The target was a DNA-binding MarR family transcriptional regulator from Actinomycetes.

Target sequence: MAPREVSSIEVGQTYLELHHQLHRHVDQVMSAAGLSLARAKVLMRLSEGGPMNQAKLAGILGFAPRSVTDTVDALERDGLVTRTEDERDRRARIVSVTPAGSDALEAALLVRSKVMDEIFGSLPAADRAVLVDLLRTVKTNFPSGENSCAQ

Starting minibinder sequence: SSNRAGIEIFVLVAKAYAAGMSYLQAYNALKDLAKELGVSKDELIELLDIHYPGDIDPEDRREVVQ

Folding the sequences together gives this model.
């Protein structure tokens, strides 16, 4: 029995649709808990990169400066981050994650893992291994793969 | 604020789930703290449902909802 012929365009379109569905679903679940995906992304970048000023944070996230300011203000109000003066530039504030912010991020990552288990757990383990290997192979085709983020 | 309290309960529910507590165990462990913090019973149930979908004995869920 011959395998079904599938075009590269169909593969790419299916992947893009899946990506958007996963993003919307995770955001919906996390927003119900009061910690939107935007807020979780800020916490994650601060946890990975350490304390940094808001302009640098906006650049890394690809967010408009006002959106970062509003998000950081809300996170500080909820006790998830703090702002302190930058000794090198007193006009800049350094944003740092608090212990409560770290706990909130950990809880959000558990929700993300649970969603991924729900969606991909329906596949047999062998099929998940093939899928991830195929995706990794495709990722090597990008010219910017050498300088892209690790995921 | 109520958002800070909701986030605190969200974190504690996640920890209870990670610790292997059942739905009913997590509810009973958190119901008094949630009430103290101003997190309604309905809000607590919503937060529990994030982690405990579909595994709940219908009688246990009915007991909690009452």
């Amino acid at each position: 029995m011959a395998p079904r012929e599938v075009s590269s365009i169909e593969v790419g379109q299916t992947y893009l649709e899946l990506h958007h569905q996963l993003h919307r679903h995770v955001d919906q679940v996390m927003s119900a808990a009061g910690l939107s995906l935007a807020r979780a992304k800020v916490l994650m970048r601060l946890s990975e990169g350490g304390p940094m000023n808001q302009a640098k944070l906006a650049g890394i996230l690809g967010f408009a400066p006002r959106s970062v300011t509003d998000t950081v203000d809300a996170l500080e109000r909820d006790g998830l981050v703090t702002r302190t003066e930058d000794e090198r530039d007193r006009r800049a504030r350094i944003v740092s994650v608090t212990p409560a912010g770290s706990d909130a991020l950990e809880a959000a990552l558990l929700v993300r893992s649970k969603v991924m288990d729900e969606i991909f757990g329906s596949l047999p383990a062998a099929d998940r291994a093939v899928l991830v290997d195929l995706l990794r192979t495709v990722k090597t085709n990008f010219p910017s793969g050498e300088n892209s983020c690790a995921q | 604020s109520s958002n800070r309290a909701g986030i605190e309960i969200f974190v504690l529910v996640a920890k209870a789930y990670a610790a292997g507590m059942s739905y009913l165990q997590a509810y009973n462990a958190l119901k008094d703290l949630a009430k103290e913090l101003g997190v309604s019973k309905d809000e607590l149930i919503e937060l529990l449902d994030i982690h405990y979908p579909g595994d709940i004995d219908p009688e246990d869920r009915r007991e909690v909802v009452q």

All structures were computer-generated models, and the effects on binding were predicted from them rather than measured.

The first variant carried I7V in the binder's helix 1, where I7 rested against target residues D78 and L80. The mutation was expected to reduce affinity, so the starting design remained the current lead. The variant could not be placed reliably on the target. Valine is one carbon shorter than isoleucine and may have filled this spot less completely.

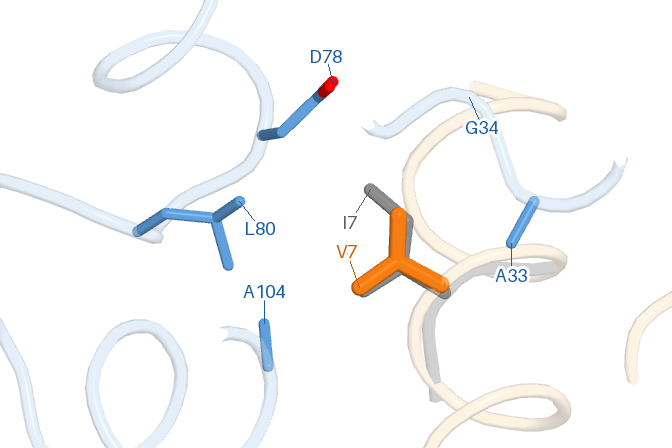
I7V is shown near target D78 and L80, with the old side chain gray, the new one orange and target residues blue. Throughout, dashed lines are the polar contacts of just the one model drawn; some don't hold up in repeat predictions, and the text doesn't count them.

Next came N3H with H51R. Binder N3 lay against target D78 and hydrogen-bonded to it, while H51, in helix 3, only grazed target L110, V111 and K114. Predicted affinity fell sharply, and no dependable bound structure emerged. Histidine may have disturbed the hydrogen bond, or arginine may have been repelled by K114, but the pairing left the cause open.

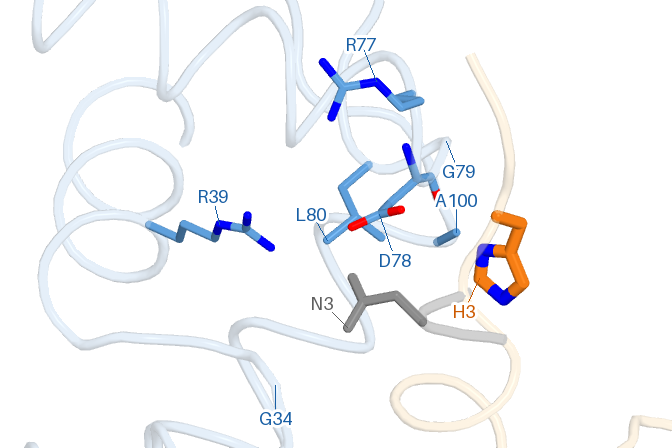
N3H is laid onto the earlier design's pose, near target R39, R77 and D78.

I7S replaced the binder isoleucine that touched target D78 and L80. This was expected to reduce affinity greatly. The new contacts were uncertain, but small, polar serine fared worse than valine had, which suggested that this position depended on hydrophobic bulk.

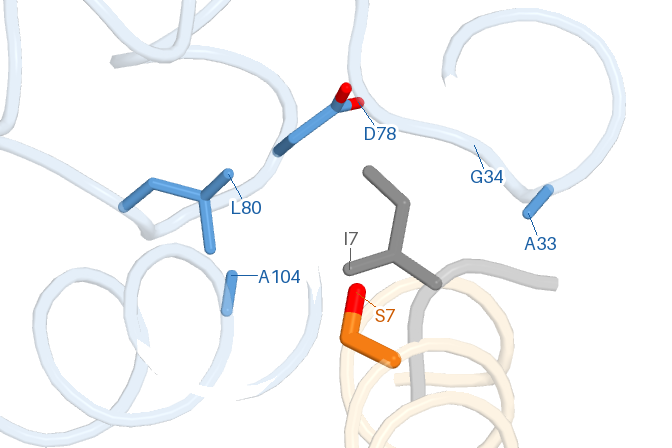
I7S is shown among target A33, G34, D78, L80 and A104.

Another variant combined N3Y, at the binder's hydrogen bond to target D78, with I50Y in helix 3, where isoleucine sat against target V29 and V111. A large loss of affinity was predicted, and the models gave no trustworthy complex. Either tyrosine could have been too bulky for a site that had held a smaller residue.

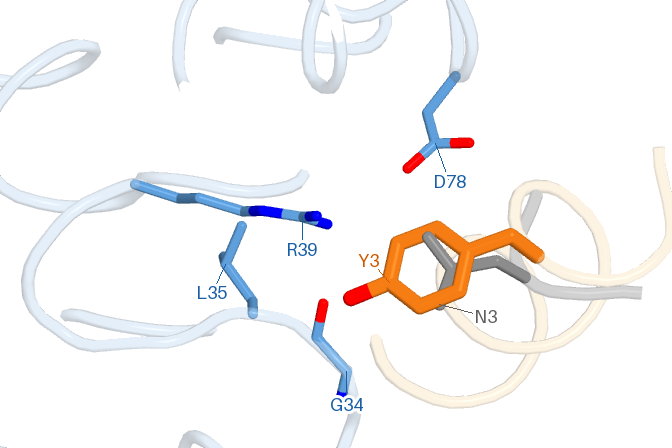
N3Y is overlaid on the earlier pose beside target G34, L35, R39 and D78.

K15R and Y17W both altered helix 1. Binder K15 formed a salt bridge with target D103, and Y17 lightly brushed target K114. Together they were expected to leave affinity about unchanged, and neither was kept. Arginine preserved the bridge, tryptophan still only brushed K114, and binder H51 settled against target V111. The pair was probably tolerated because it retained the positive charge at one site and an aromatic ring at the other.

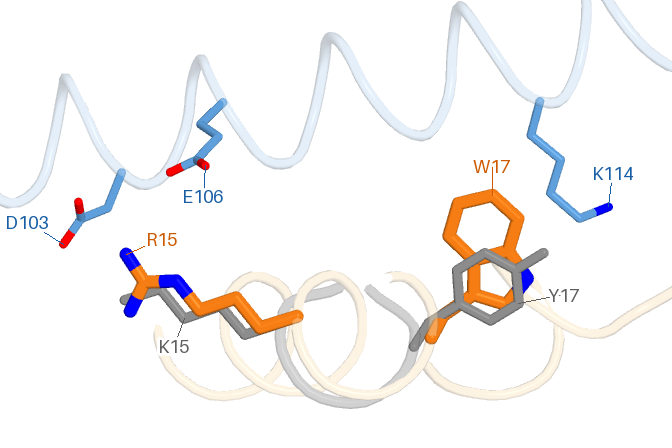
K15R and Y17W appear with target D103, E106 and K114.

H51E put an acid where the binder's histidine had skimmed target L110, V111 and K114. The prediction was for reduced affinity, with no reliable placement of the binder. Although glutamate could in principle pair with K114, the neighboring leucine and valine probably made poor surroundings for a charge that prefers to stay in water.

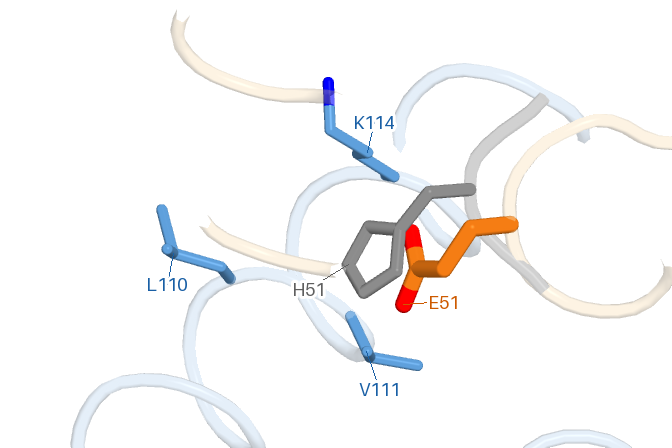
H51E is shown beside target L110, V111 and K114.

V11T was paired with N28E. Binder V11 nestled against target D103 and A104, whereas N28, in helix 2, had no lasting contact with the target. The pair was expected to reduce affinity, and its binding geometry was unresolved. Threonine resembles valine in shape but swaps a methyl for a hydroxyl, which may have been costly to bury. An effect of N28E could not be excluded.

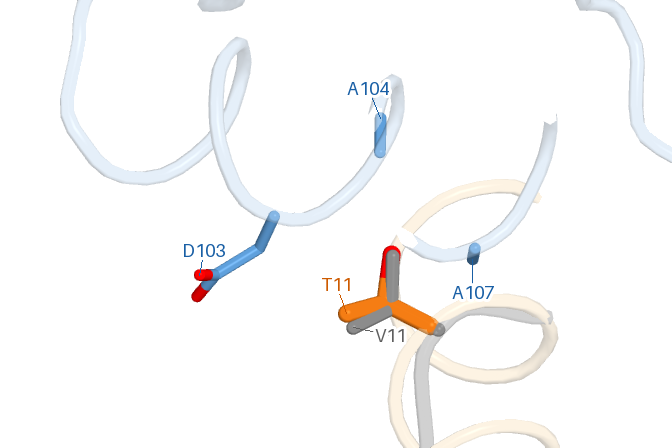
V11T is shown with target D103, A104 and A107.

N3Y then appeared with H51D, changing both the binder's hydrogen-bond partner for target D78 and the histidine at the fringe of target L110, V111 and K114. Affinity was expected to drop steeply. No convincing complex was obtained. A lost hydrogen bond and an acid beside hydrophobic residues were both plausible causes.

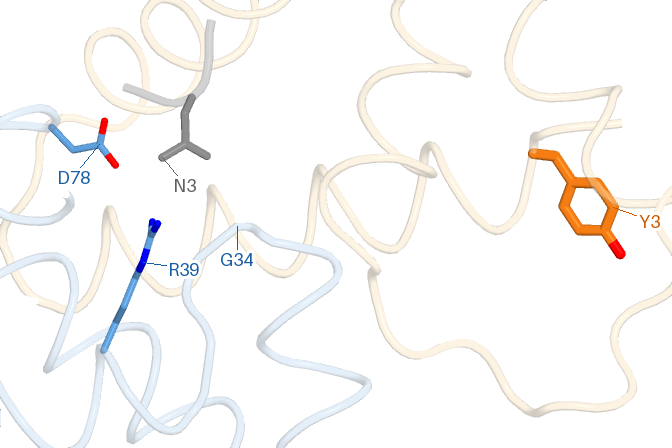
N3Y is superimposed on the earlier pose near target G34, R39 and D78.

F10Y and K15Y placed tyrosines in helix 1. Binder F10 lay among target A33, A107, A108 and V111, and K15 paired with target D103. This variant was expected to reduce affinity severely, and its contacts could not be established. It added a hydroxyl at a nonpolar site and removed the charge needed for a salt bridge, either of which might have explained the loss.

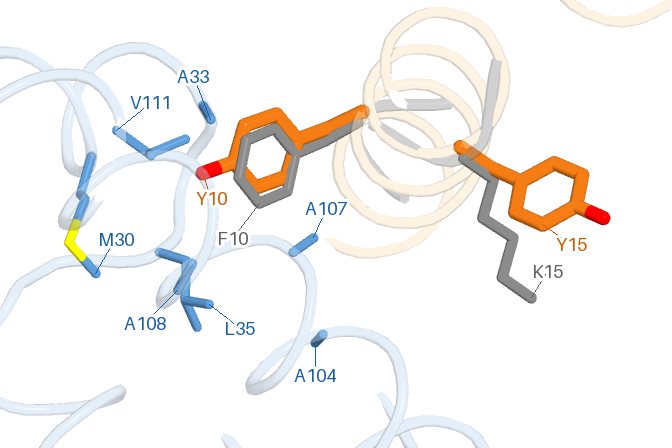
F10Y and K15Y are laid onto the earlier pose, with target residues including A33, A107, A108 and V111.

N3K changed only the binder asparagine that hydrogen-bonded to target D78. Lower affinity was predicted, and the bound arrangement was uncertain. Lysine might seem a natural partner for aspartate, but the short amide of asparagine may have offered a fit that a long, flexible, charged chain could not reproduce.

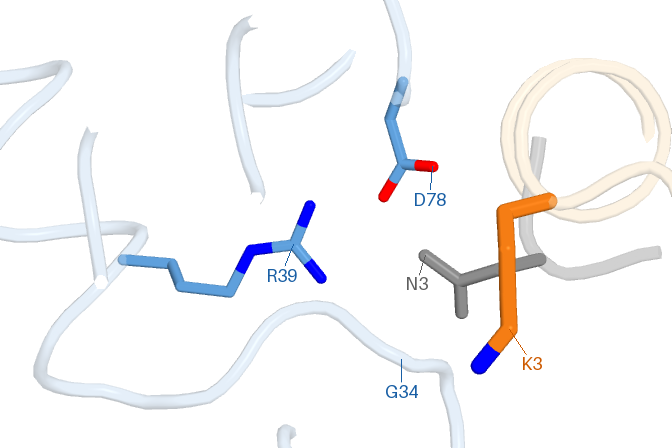
N3K is shown near target G34, R39 and D78.

Y17P replaced a helix 1 tyrosine that made only glancing contact with target K114. It was expected to reduce affinity, and the models offered no firm view of the interface. Proline lacks the backbone NH used in helical hydrogen bonds, so it may have distorted the helix that carried most of the binder's contacts.

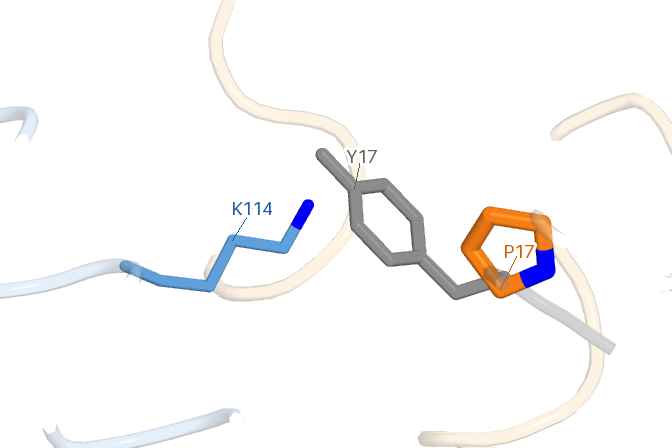
Y17P appears beside target K114.

R4L came with V11I. Binder R4 hydrogen-bonded to the backbone of target R77 and D78 and leaned on D78, while V11 touched target D103 and A104. The predicted loss of affinity was large, with no dependable pose to inspect. Leucine cannot make side-chain hydrogen bonds, and isoleucine may have crowded the valine's site, but their effects were not separated.

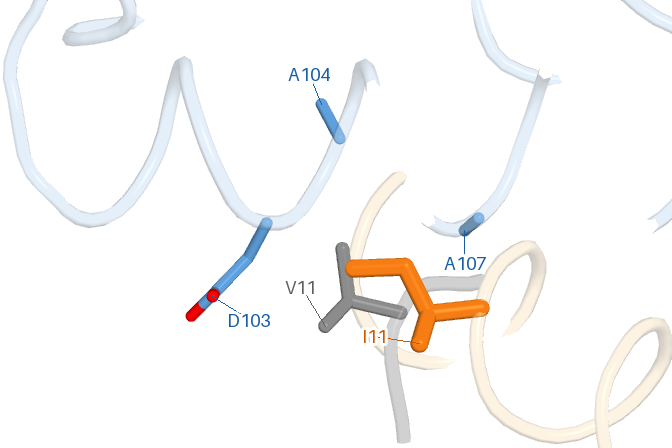
V11I is shown with target D103, A104 and A107.

H51V, again made on the starting design, replaced the binder histidine that grazed target L110, V111 and K114. It was expected to enhance affinity greatly, and the variant became the current lead. Valine itself still touched those residues only lightly. The gains appeared elsewhere, as binder I7 met target G34, binder Y17 met target L110, and binder I50 met target A32. A small, nonpolar side chain may have let the helices seat more closely, which would also fit the poor showing of variants with a charge here.

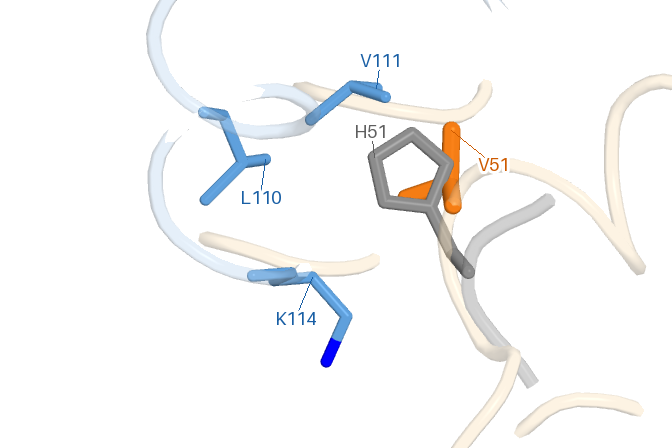
H51V is shown beside target L110, V111 and K114.

On this background, E8I and Q25E altered binder positions in helices 1 and 2 that had no persistent target contact. The combination was expected to reduce affinity and was dropped. Neither new residue engaged the target, but a salt bridge between binder D55 and target K114 disappeared. The contacts did not explain how the mutations produced that change.

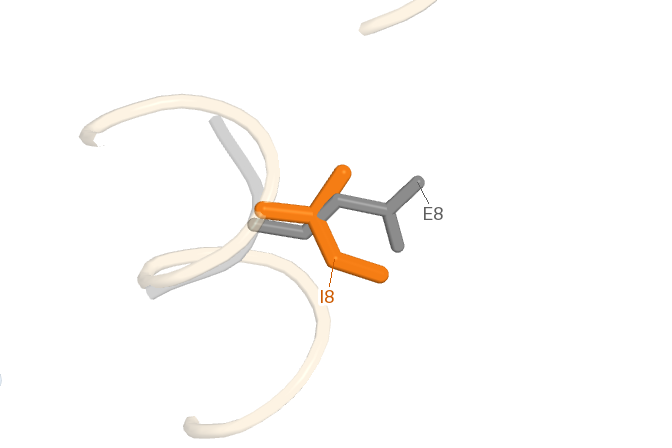
E8I is shown with no target residue close enough to be drawn.

N3Y was then made alone on the current lead, where binder N3 touched target D78 and hydrogen-bonded to it. Predicted affinity fell sharply, so asparagine stayed. Tyrosine lost the hydrogen bond and scarcely reached D78. With the mutation isolated, the result supported the inference that a compact hydrogen-bonding residue mattered here, as the histidine and lysine variants had also suggested.

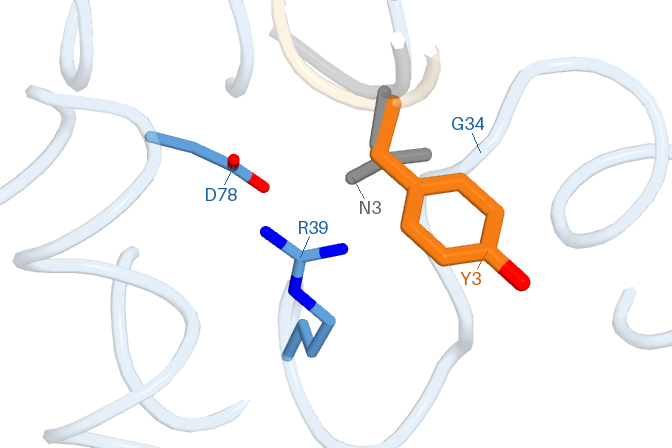
N3Y appears near target G34, R39 and D78.

A18K and P53A were introduced together. Binder A18, in helix 1, had no consistent target contact, while P53, in a binder loop, rested on target K114 and E118. The pair was expected to enhance affinity, and both mutations joined H51V in the current lead. K18 formed a salt bridge with target E106 and lay against target L110, and the backbone of A53 hydrogen-bonded to K114. Binder Y17 lost its packing against K114. Lysine plausibly suited its site by offering a charged tip to the acid and a nonpolar stem to the leucine, while alanine may have freed the loop to adjust. Neither mutation could be credited alone.

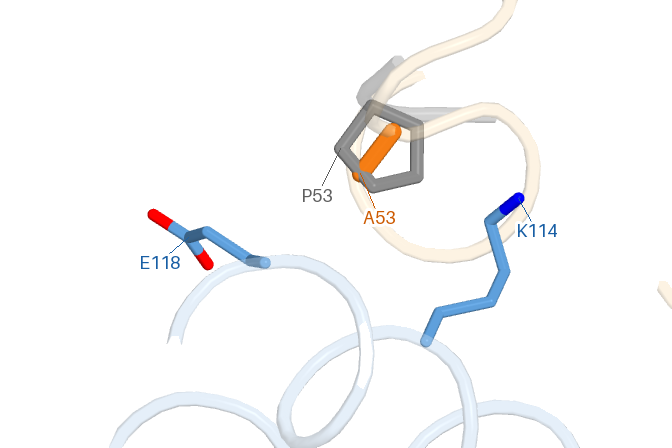
P53A is shown with target K114 and E118.

The best design overall carried A18K, H51V and P53A, which together were expected to enhance affinity greatly over the start. Its interface was modeled with confidence.

Final sequence: SSNRAGIEIFVLVAKAYKAGMSYLQAYNALKDLAKELGVSKDELIELLDIVYAGDIDPEDRREVVQ

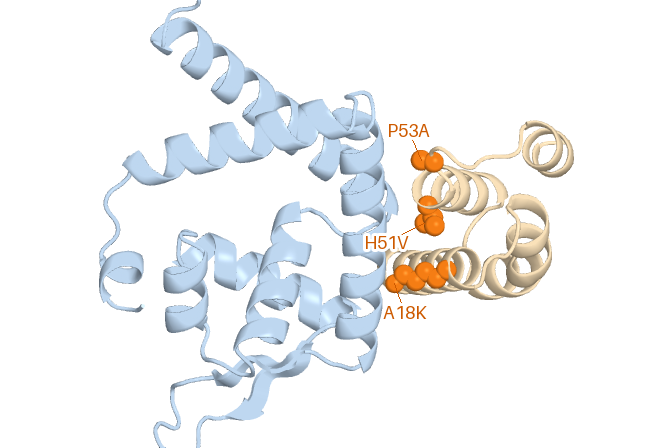
The final complex is shown with the target pale blue, the binder pale orange and the side chains that differ from the start as orange spheres.

For this target, the predictions favored a closely fitted hydrophobic center. On binder helix 1, that meant isoleucine at position 7 against target G34, D78 and L80, and phenylalanine at 10 among target A33, A107, A108 and V111. The binder's small V11 and A14 covered target D103, A104 and A107. On helix 3, L47 and I50 supplied aliphatic contacts around target V29, A32, A33 and V111, and position 51 did best with a small, nonpolar valine.

Around that center, the predictions favored well-matched polar partners: binder N3 and R4 at target D78, a positive charge at binder position 15 for target D103, and, as part of a pair of mutations, lysine at 18 for target E106. Target K114 was held by hydrogen bonds with binder Y17 and the A53 backbone, and by a salt bridge with binder D55.

The models disfavored replacing binder N3, shrinking I7, putting an acid at 51 or placing proline at 17. Variants with tyrosine at 10, 15 or 50, leucine at 4, arginine at 51 or substitutions at 11 also fared poorly, although each carried a second mutation that may have shared the blame.